# A minibinder for a Jujuvirus head-to-tail stopper

## The starting design

The starting design is a helical minibinder of 93 residues, modelled against the head-to-tail stopper of an unclassified Jujuvirus. All structures and binding effects here come from computation and have not been measured in a laboratory.

Target sequence, possibly a single domain: MRTFRQEQHRGWGNTIDWSTPPGEVRRGVRRRKVVVGRLVGWLPSKPDVGDRVVTPMKSGRNAIFEVTAVEHAPSVWDMFWADVRLLGYEGEAIAS

Starting binder: SAGEEKYEEVRRALEKEIRELKKAAEEPFPGIPEDYLRALGEDARALERDVQRIVAGGEVGPPELNRLAELYREAVELHFELVARRRRALAAQ

In silico complex, binder last:
Amino acid sequence: MRTFRQEQHRGWGNTIDWSTPPGEVRRGVRRRKVVVGRLVGWLPSKPDVGDRVVTPMKSGRNAIFEVTAVEHAPSVWDMFWADVRLLGYEGEAIAS
Amino acid sequence: SAGEEKYEEVRRALEKEIRELKKAAEEPFPGIPEDYLRALGEDARALERDVQRIVAGGEVGPPELNRLAELYREAVELHFELVARRRRALAAQ
């Protein structure tokens, strides 16, 4: 299991960003809704299922997400999409 | 720049996917409904219009790249669905 911190992945060729933030619904040209949180990224060493992504939220807390699915782009070698689910918030889980 | 190269790489991959979808939509295939192929062609042309709008804006930055990346994902999903349908149609004959 690896943990990726989004703030360390903000450069070209080393990016993790939101494609569809959690809780949002997006309708594409296929007229299908996307309800799960989804990342897009460009990394040589892409996430695997079970890896974690820690990302800052608007509240100022760092959310911890688990990667539940990964799709590699068929013709862009370092590009991927990843579905994620929320596990909790950094620091708050320890306080329990 | 590295950012312009990534943008161009994604744009080129996306445009290739769109061309293939449009071509496939015009090819009758035994076991695949004509209504499905018509809808596929409409979706491919909608993706093409969205790409053209982004490119015509002239900006090359993270928002534009993210927009192209989402369109690319949609095109790839359409292509995967088409391939799966063709595989099923061939297996039935």

Helix 3 lies across the target's strands and neighboring loops. Its L65 and A69 rest against target W42, Y72 sits among target A73, P74, V76, M79 and W81, and R73 lies against target R38 and W81. Helix 1 reaches target W12, W42 and V76, while helix 2 touches target V29.

Each trial is compared with the running best, initially this design. Residues belong to the binder unless marked as the target's.

## Helices 1 and 3

Trial 1, A2I/V10M, is predicted to diminish binding. Both swaps enlarge nonpolar side chains on helix 1. I2 keeps alanine's contact with target W12, and M10 presses on target M79, which valine only grazes. However, K6 leaves target W42 and E70 loses its salt bridge to target R26, so the added bulk may disturb the fit.

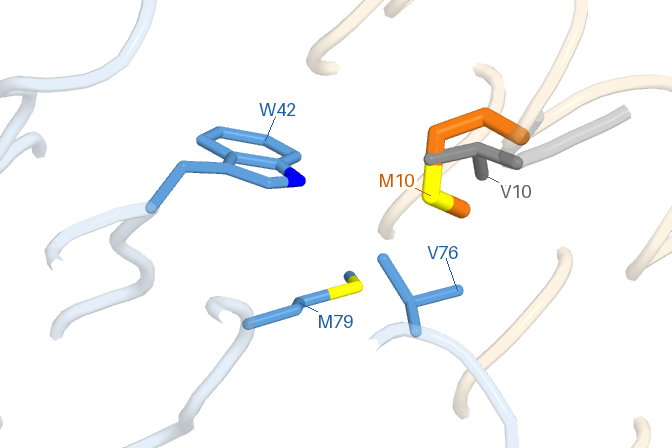
V10M near target W42, V76 and M79, with the old side chain in gray, the new one in orange and target residues in blue. Only one of the repeated predictions is pictured each time, with dashes for its possible hydrogen bonds; the description keeps to bonds found in a majority of the models.

In trial 2, G61A/E81R, predicted binding is essentially unchanged. Loop position 61 makes no lasting contact either way, and R81 on helix 3 gives up glutamate's faint touch on target R30. The starting design stays.

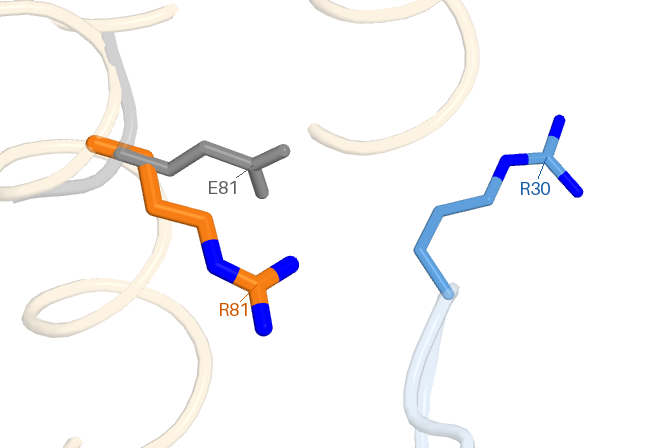
E81R beside target R30.

With R73K/F80E in trial 3, predicted affinity rises, and both helix 3 swaps enter the running best. Lysine keeps arginine's contacts with target R38 and W81 and adds a salt bridge to target E71. E80 replaces a phenylalanine with no stable contact and puts a like charge near target E71. The salt bridge is the likelier benefit, though neither swap is tried alone.

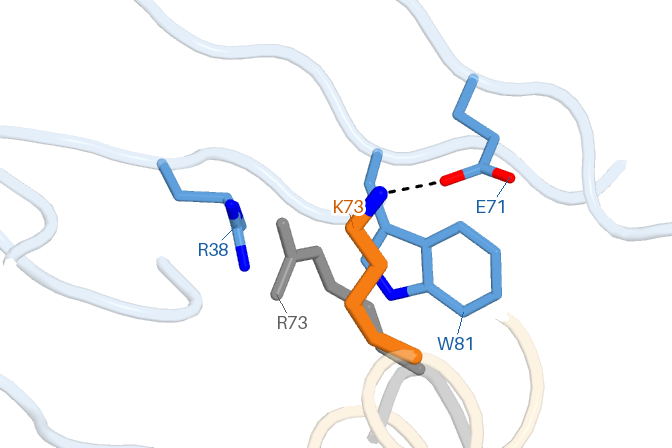
R73K among target R38, E71 and W81.

Trial 4, A69S/E70W, is expected to reduce affinity. Serine retains alanine's contact with target W42 and its backbone hydrogen bond to target W81. W70 trades the salt bridge to target R26 for contacts with target S19, R38 and W81, while K73 comes off target R38. A hydroxyl may suit the aromatic surroundings poorly, but the two effects cannot be separated.

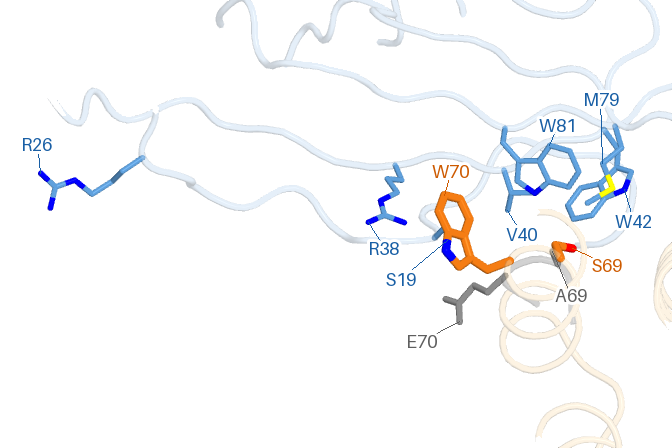
A69S/E70W with target S19, R26, R38, V40, W42, M79 and W81.

## Helix 2

Predicted affinity falls in trial 5, L47A. Leucine rests on target V29, which alanine no longer reaches, and helix 3 loses contacts too, including the A69 backbone hydrogen bond. Leucine may help seat the binder in this pose.

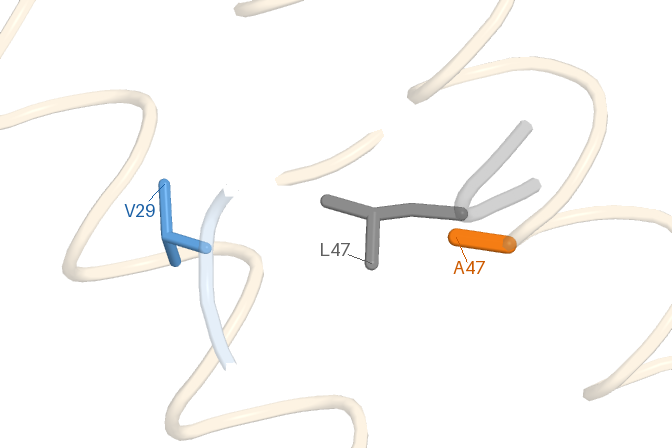
L47A beside target V29.

Trial 6, E42Q, leaves predicted binding about the same and is not kept. Neither side chain engages the target consistently, so this charge seems to matter little.

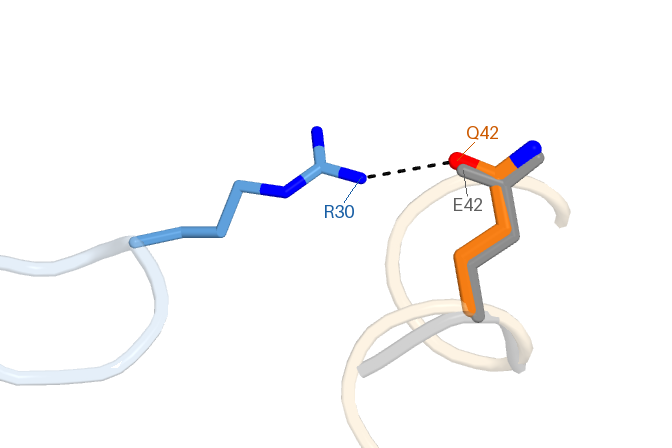
E42Q near target R30.

D43N, in trial 7, is inferior by the score. Aspartate only brushes target V29 and R30, and asparagine makes no persistent contact. V10 also leaves target M79, and L47 leaves target V29. Attraction to target R30 might contribute, but such faint contacts do not explain the result well.

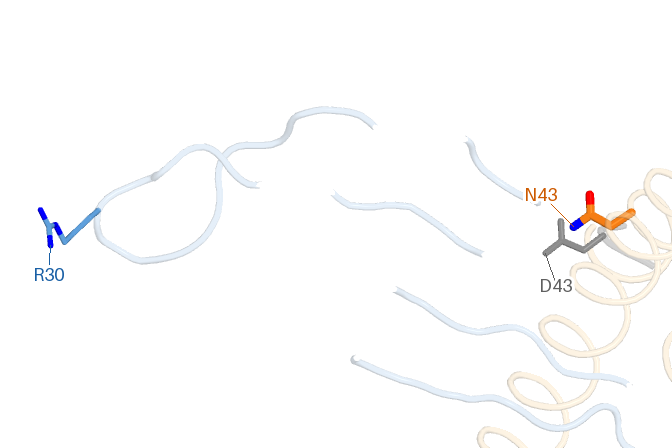
D43N near target R30.

## Around target P74 and W81

Trial 8, E9Y/K73L, is predicted to diminish binding sharply. Beforehand, E9 on helix 1 lies against target V76, and K73 pairs with target E71. Leucine cannot form that salt bridge, but the variant has no reliable pose, and either swap could be responsible.

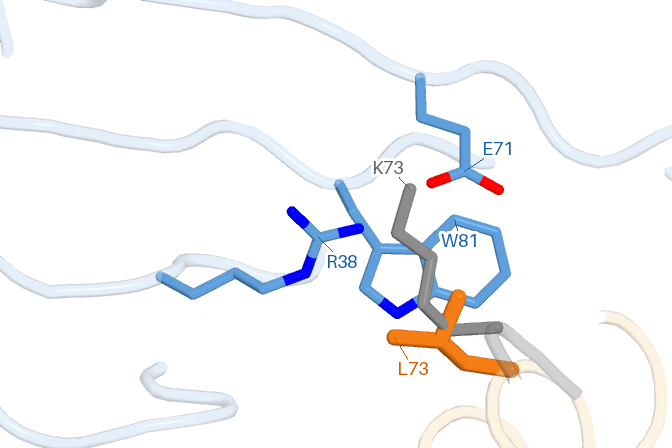
K73L with target R38, E71 and W81.

In trial 9, Y72R, predicted affinity falls steeply. The tyrosine nestles among target A73, P74, V76, M79 and W81 and hydrogen-bonds to the backbone of target S75. With arginine, the binder cannot be placed with confidence. This lone swap suggests that the largely nonpolar pocket suits an aromatic ring far better than a flexible, charged chain.

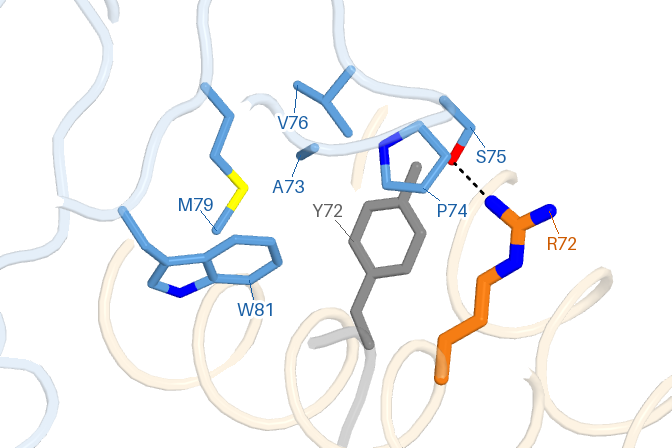
Y72R among target A73, P74, S75, V76, M79 and W81.

Predicted binding is greatly reduced by A13M/E17Y in trial 10. These helix 1 positions originally just skim the target loop. Now M13 lies on target S75 and Y17 on target P74, while Y72 loses its hydrogen bond and its contact with target A73. The larger side chains plausibly crowd the loop that Y72 holds.

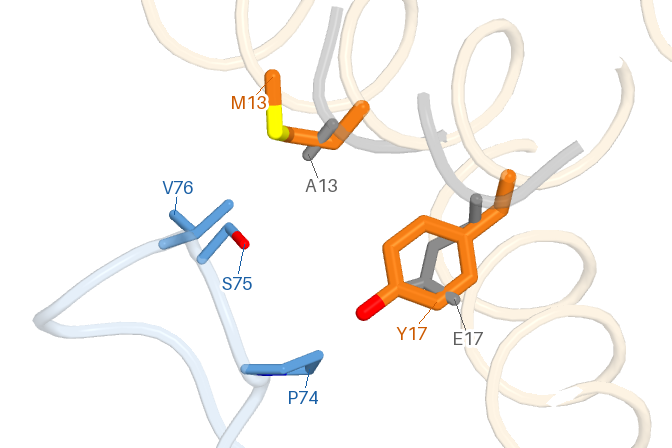
A13M/E17Y beside target P74, S75 and V76.

Trial 11, V10W/K73W, is far inferior by the score. In the running best, V10 fits against target W42 and M79, and K73 lies between target R38, E71 and W81. No dependable pose emerges for the variant. Crowding by either tryptophan, or loss of the lysine's charge, could be the cause.

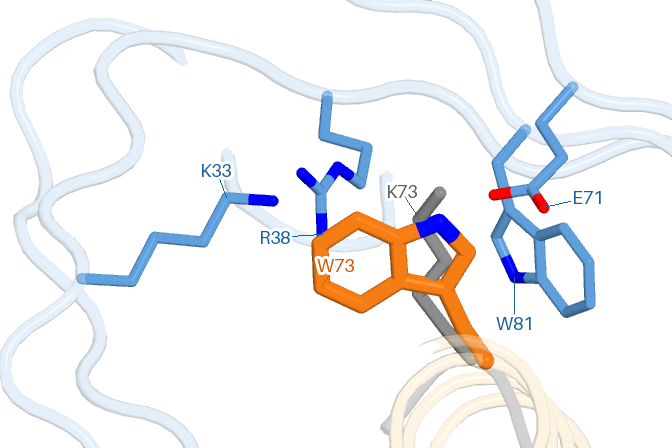
K73W with target K33, R38, E71 and W81, the variant laid onto the earlier design's pose.

For trial 12, E74D/E77R, predicted affinity falls. E74 touches target G28 and V29 and hydrogen-bonds to the latter's backbone, contacts that the shorter aspartate loses. R77 turns a like-charge pairing with target E71 into a salt bridge, but approaches the positive target R38. Relieving one repulsion may simply create another.

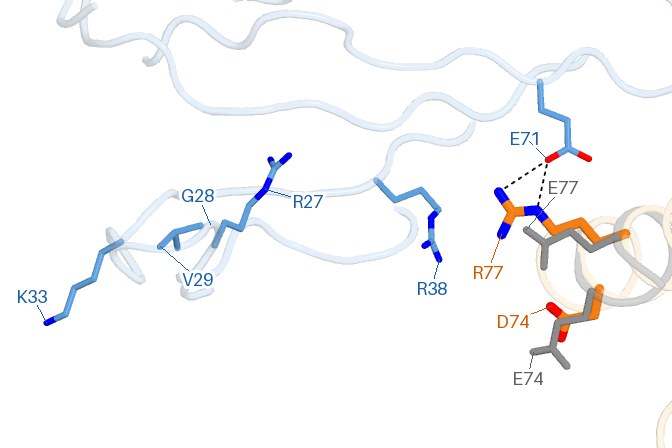
E74D/E77R with target R27, G28, V29, K33, R38 and E71.

## The face bearing target W12, V40 and W42

Trial 13, N66W/E70W, is predicted to boost binding, and both helix 3 swaps join the running best. W66 exchanges a hydrogen bond to target D17 for contact with target T15. W70 gives up the salt bridge to target R26 and spreads over target R38, L39, V40 and W81. P62 now meets target W12 in place of A2 and K6, and L47 leaves target V29.

Covering the strands with broad rings appears to outweigh those losses. E70W also occurs in trial 4, where it sits differently and the design fares worse, so its value seems to depend on its neighbors.

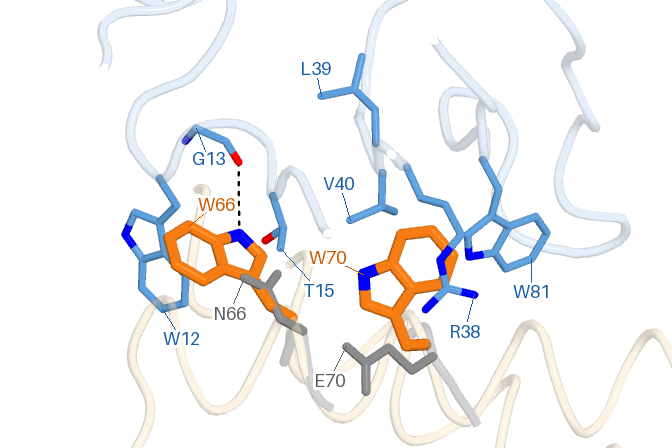
N66W/E70W with target W12, G13, T15, R38, L39, V40 and W81.

In trial 14, L65I is expected to reduce affinity. Leucine spans target W12 and W42, whereas isoleucine reaches only the latter, and A69 slips off target W42. The two side chains are equal in size, so the position of the branch probably matters.

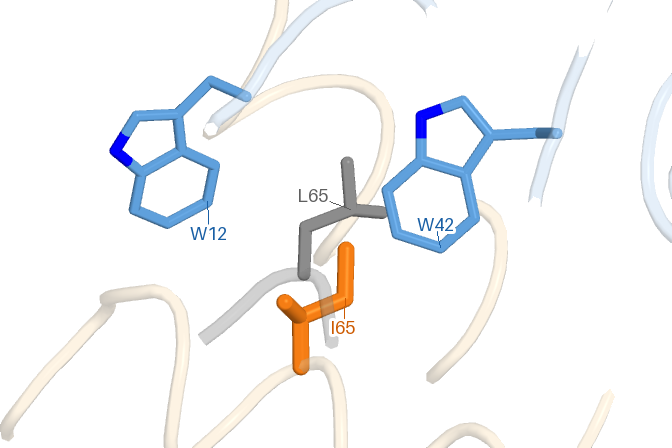
L65I beside target W12 and W42.

Predicted affinity falls a long way in trial 15, E4H/Y72E, and the pose is left uncertain. E4 on helix 1 only grazes target W12 beforehand, while Y72 fills its pocket. Given trial 9, replacing the ring with a charge is the likelier cause.

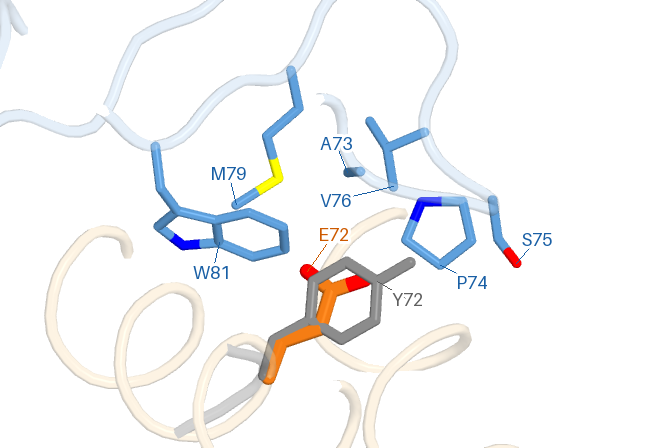
Y72E with target A73, P74, S75, V76, M79 and W81, the variant laid onto the earlier design's pose.

Trial 16, Y72I/K73V, is inferior by the score. Of tyrosine's partners, I72 keeps only target M79. V73 touches target V40 and W81 but cannot pair with target E71. The binder shifts, and D50 gains a salt bridge to target R27. These smaller nonpolar residues seem to allow docking without replacing what is lost.

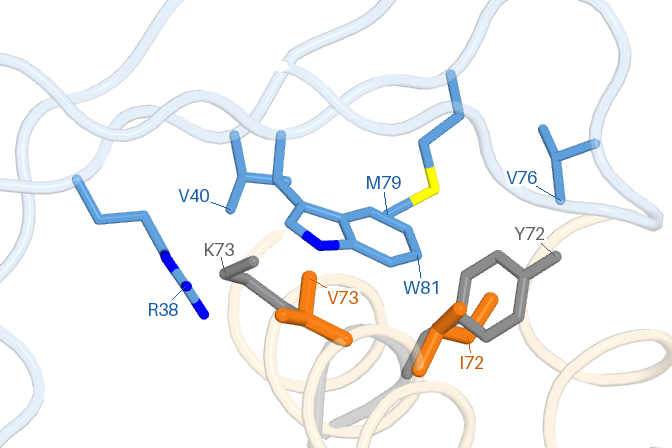
Y72I/K73V with target R38, V40, V76, M79 and W81, the old binder laid onto the new pose.

With E9W/W66H in trial 17, predicted binding is heavily reduced. W9 makes only glancing contact with target V76, where glutamate rests firmly. H66 leaves target T15 and just brushes target V40, while W70 comes away from target L39, V40 and W81. W66 may support its neighbor, although E9W could also contribute.

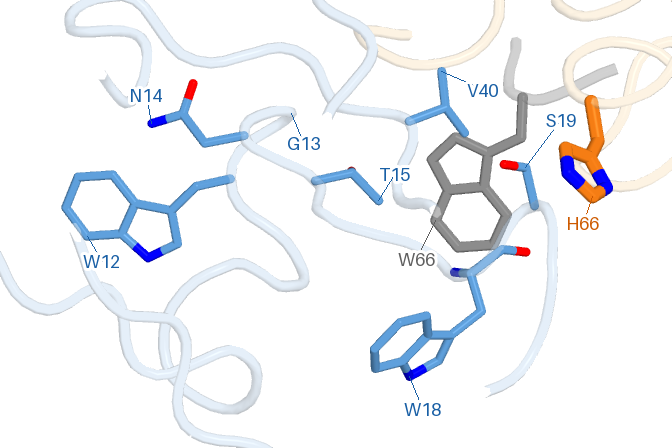
W66H with target W12, G13, N14, T15, W18, S19 and V40.

Trial 18, L65K/Y72A, is expected to reduce affinity severely, and yields no trustworthy pose. It puts a charge where leucine meets target W12 and W42, and removes the ring from the pocket by target P74. Both positions are sensitive to single swaps, so either could account for this.

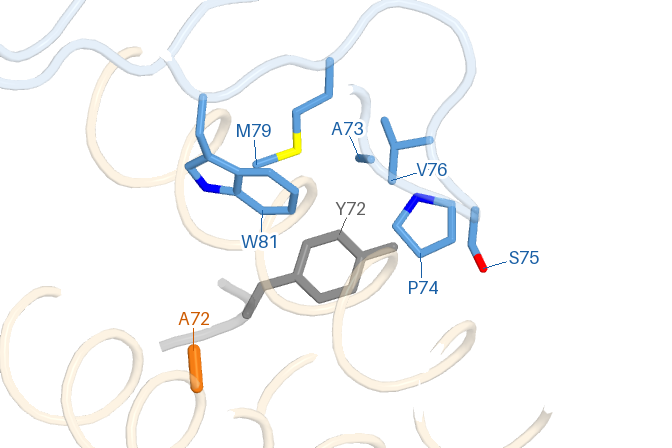
Y72A with target A73, P74, S75, V76, M79 and W81, the variant laid onto the earlier design's pose.

In trial 19, K6N, predicted binding is improved, and the swap is kept. Lysine on helix 1 touches target W42 and forms a salt bridge with target D78. Asparagine keeps the former contact and hydrogen-bonds to target R10, including its backbone. E9 gains a salt bridge to the same arginine, while Y72 loses contact with target V76. A short, neutral amide probably welcomes that arginine more readily than lysine does.

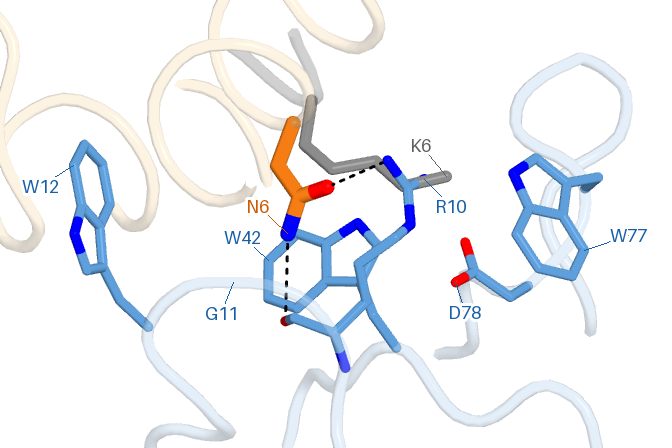
K6N with target R10, G11, W12, W42, W77 and D78.

## The resulting design

The overall best carries K6N/N66W/E70W/K73's swap R73K/F80E. Its predicted binding is greatly improved over the start, and its interface is modelled with confidence.

Final binder: SAGEENYEEVRRALEKEIRELKKAAEEPFPGIPEDYLRALGEDARALERDVQRIVAGGEVGPPELWRLAWLYKEAVELHEELVARRRRALAAQ

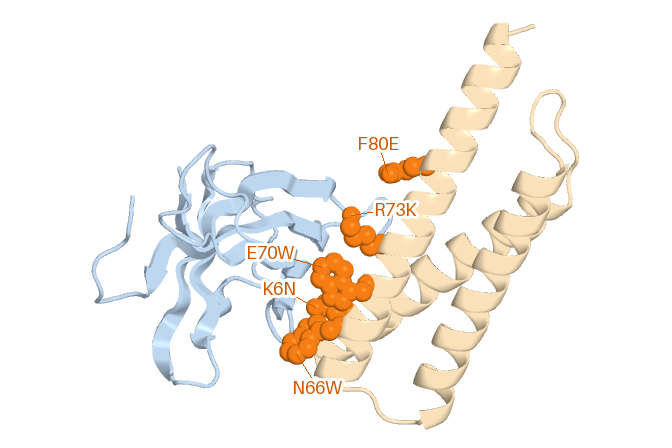
The whole final complex, with the target in pale blue, the binder in pale orange and side chains that differ from the start as orange spheres.

## What this target wants

The predictions favor an interface carried by helix 3. Y72 supplies a ring for target P74, M79 and W81 and a hydrogen bond to target S75. Leucine at 65 spans target W12 and W42, alanine at 69 fits against target V40 and W42, and tryptophans at 66 and 70, taken together, cover the strands. Around this core, the models favor lysine at 73 for target E71, and asparagine at 6 with glutamate at 9 for target R10.

They disfavor replacing Y72 or changing the branching at 65. Designs with bulkier residues at 9, 10, 13 and 17, or without a positive charge at 73, also have lower predicted affinity, though that evidence comes from paired swaps. Shortening L47 and neutralizing D43 are both disfavored in the earlier pose, even though helix 2 makes no steady contact in the final one.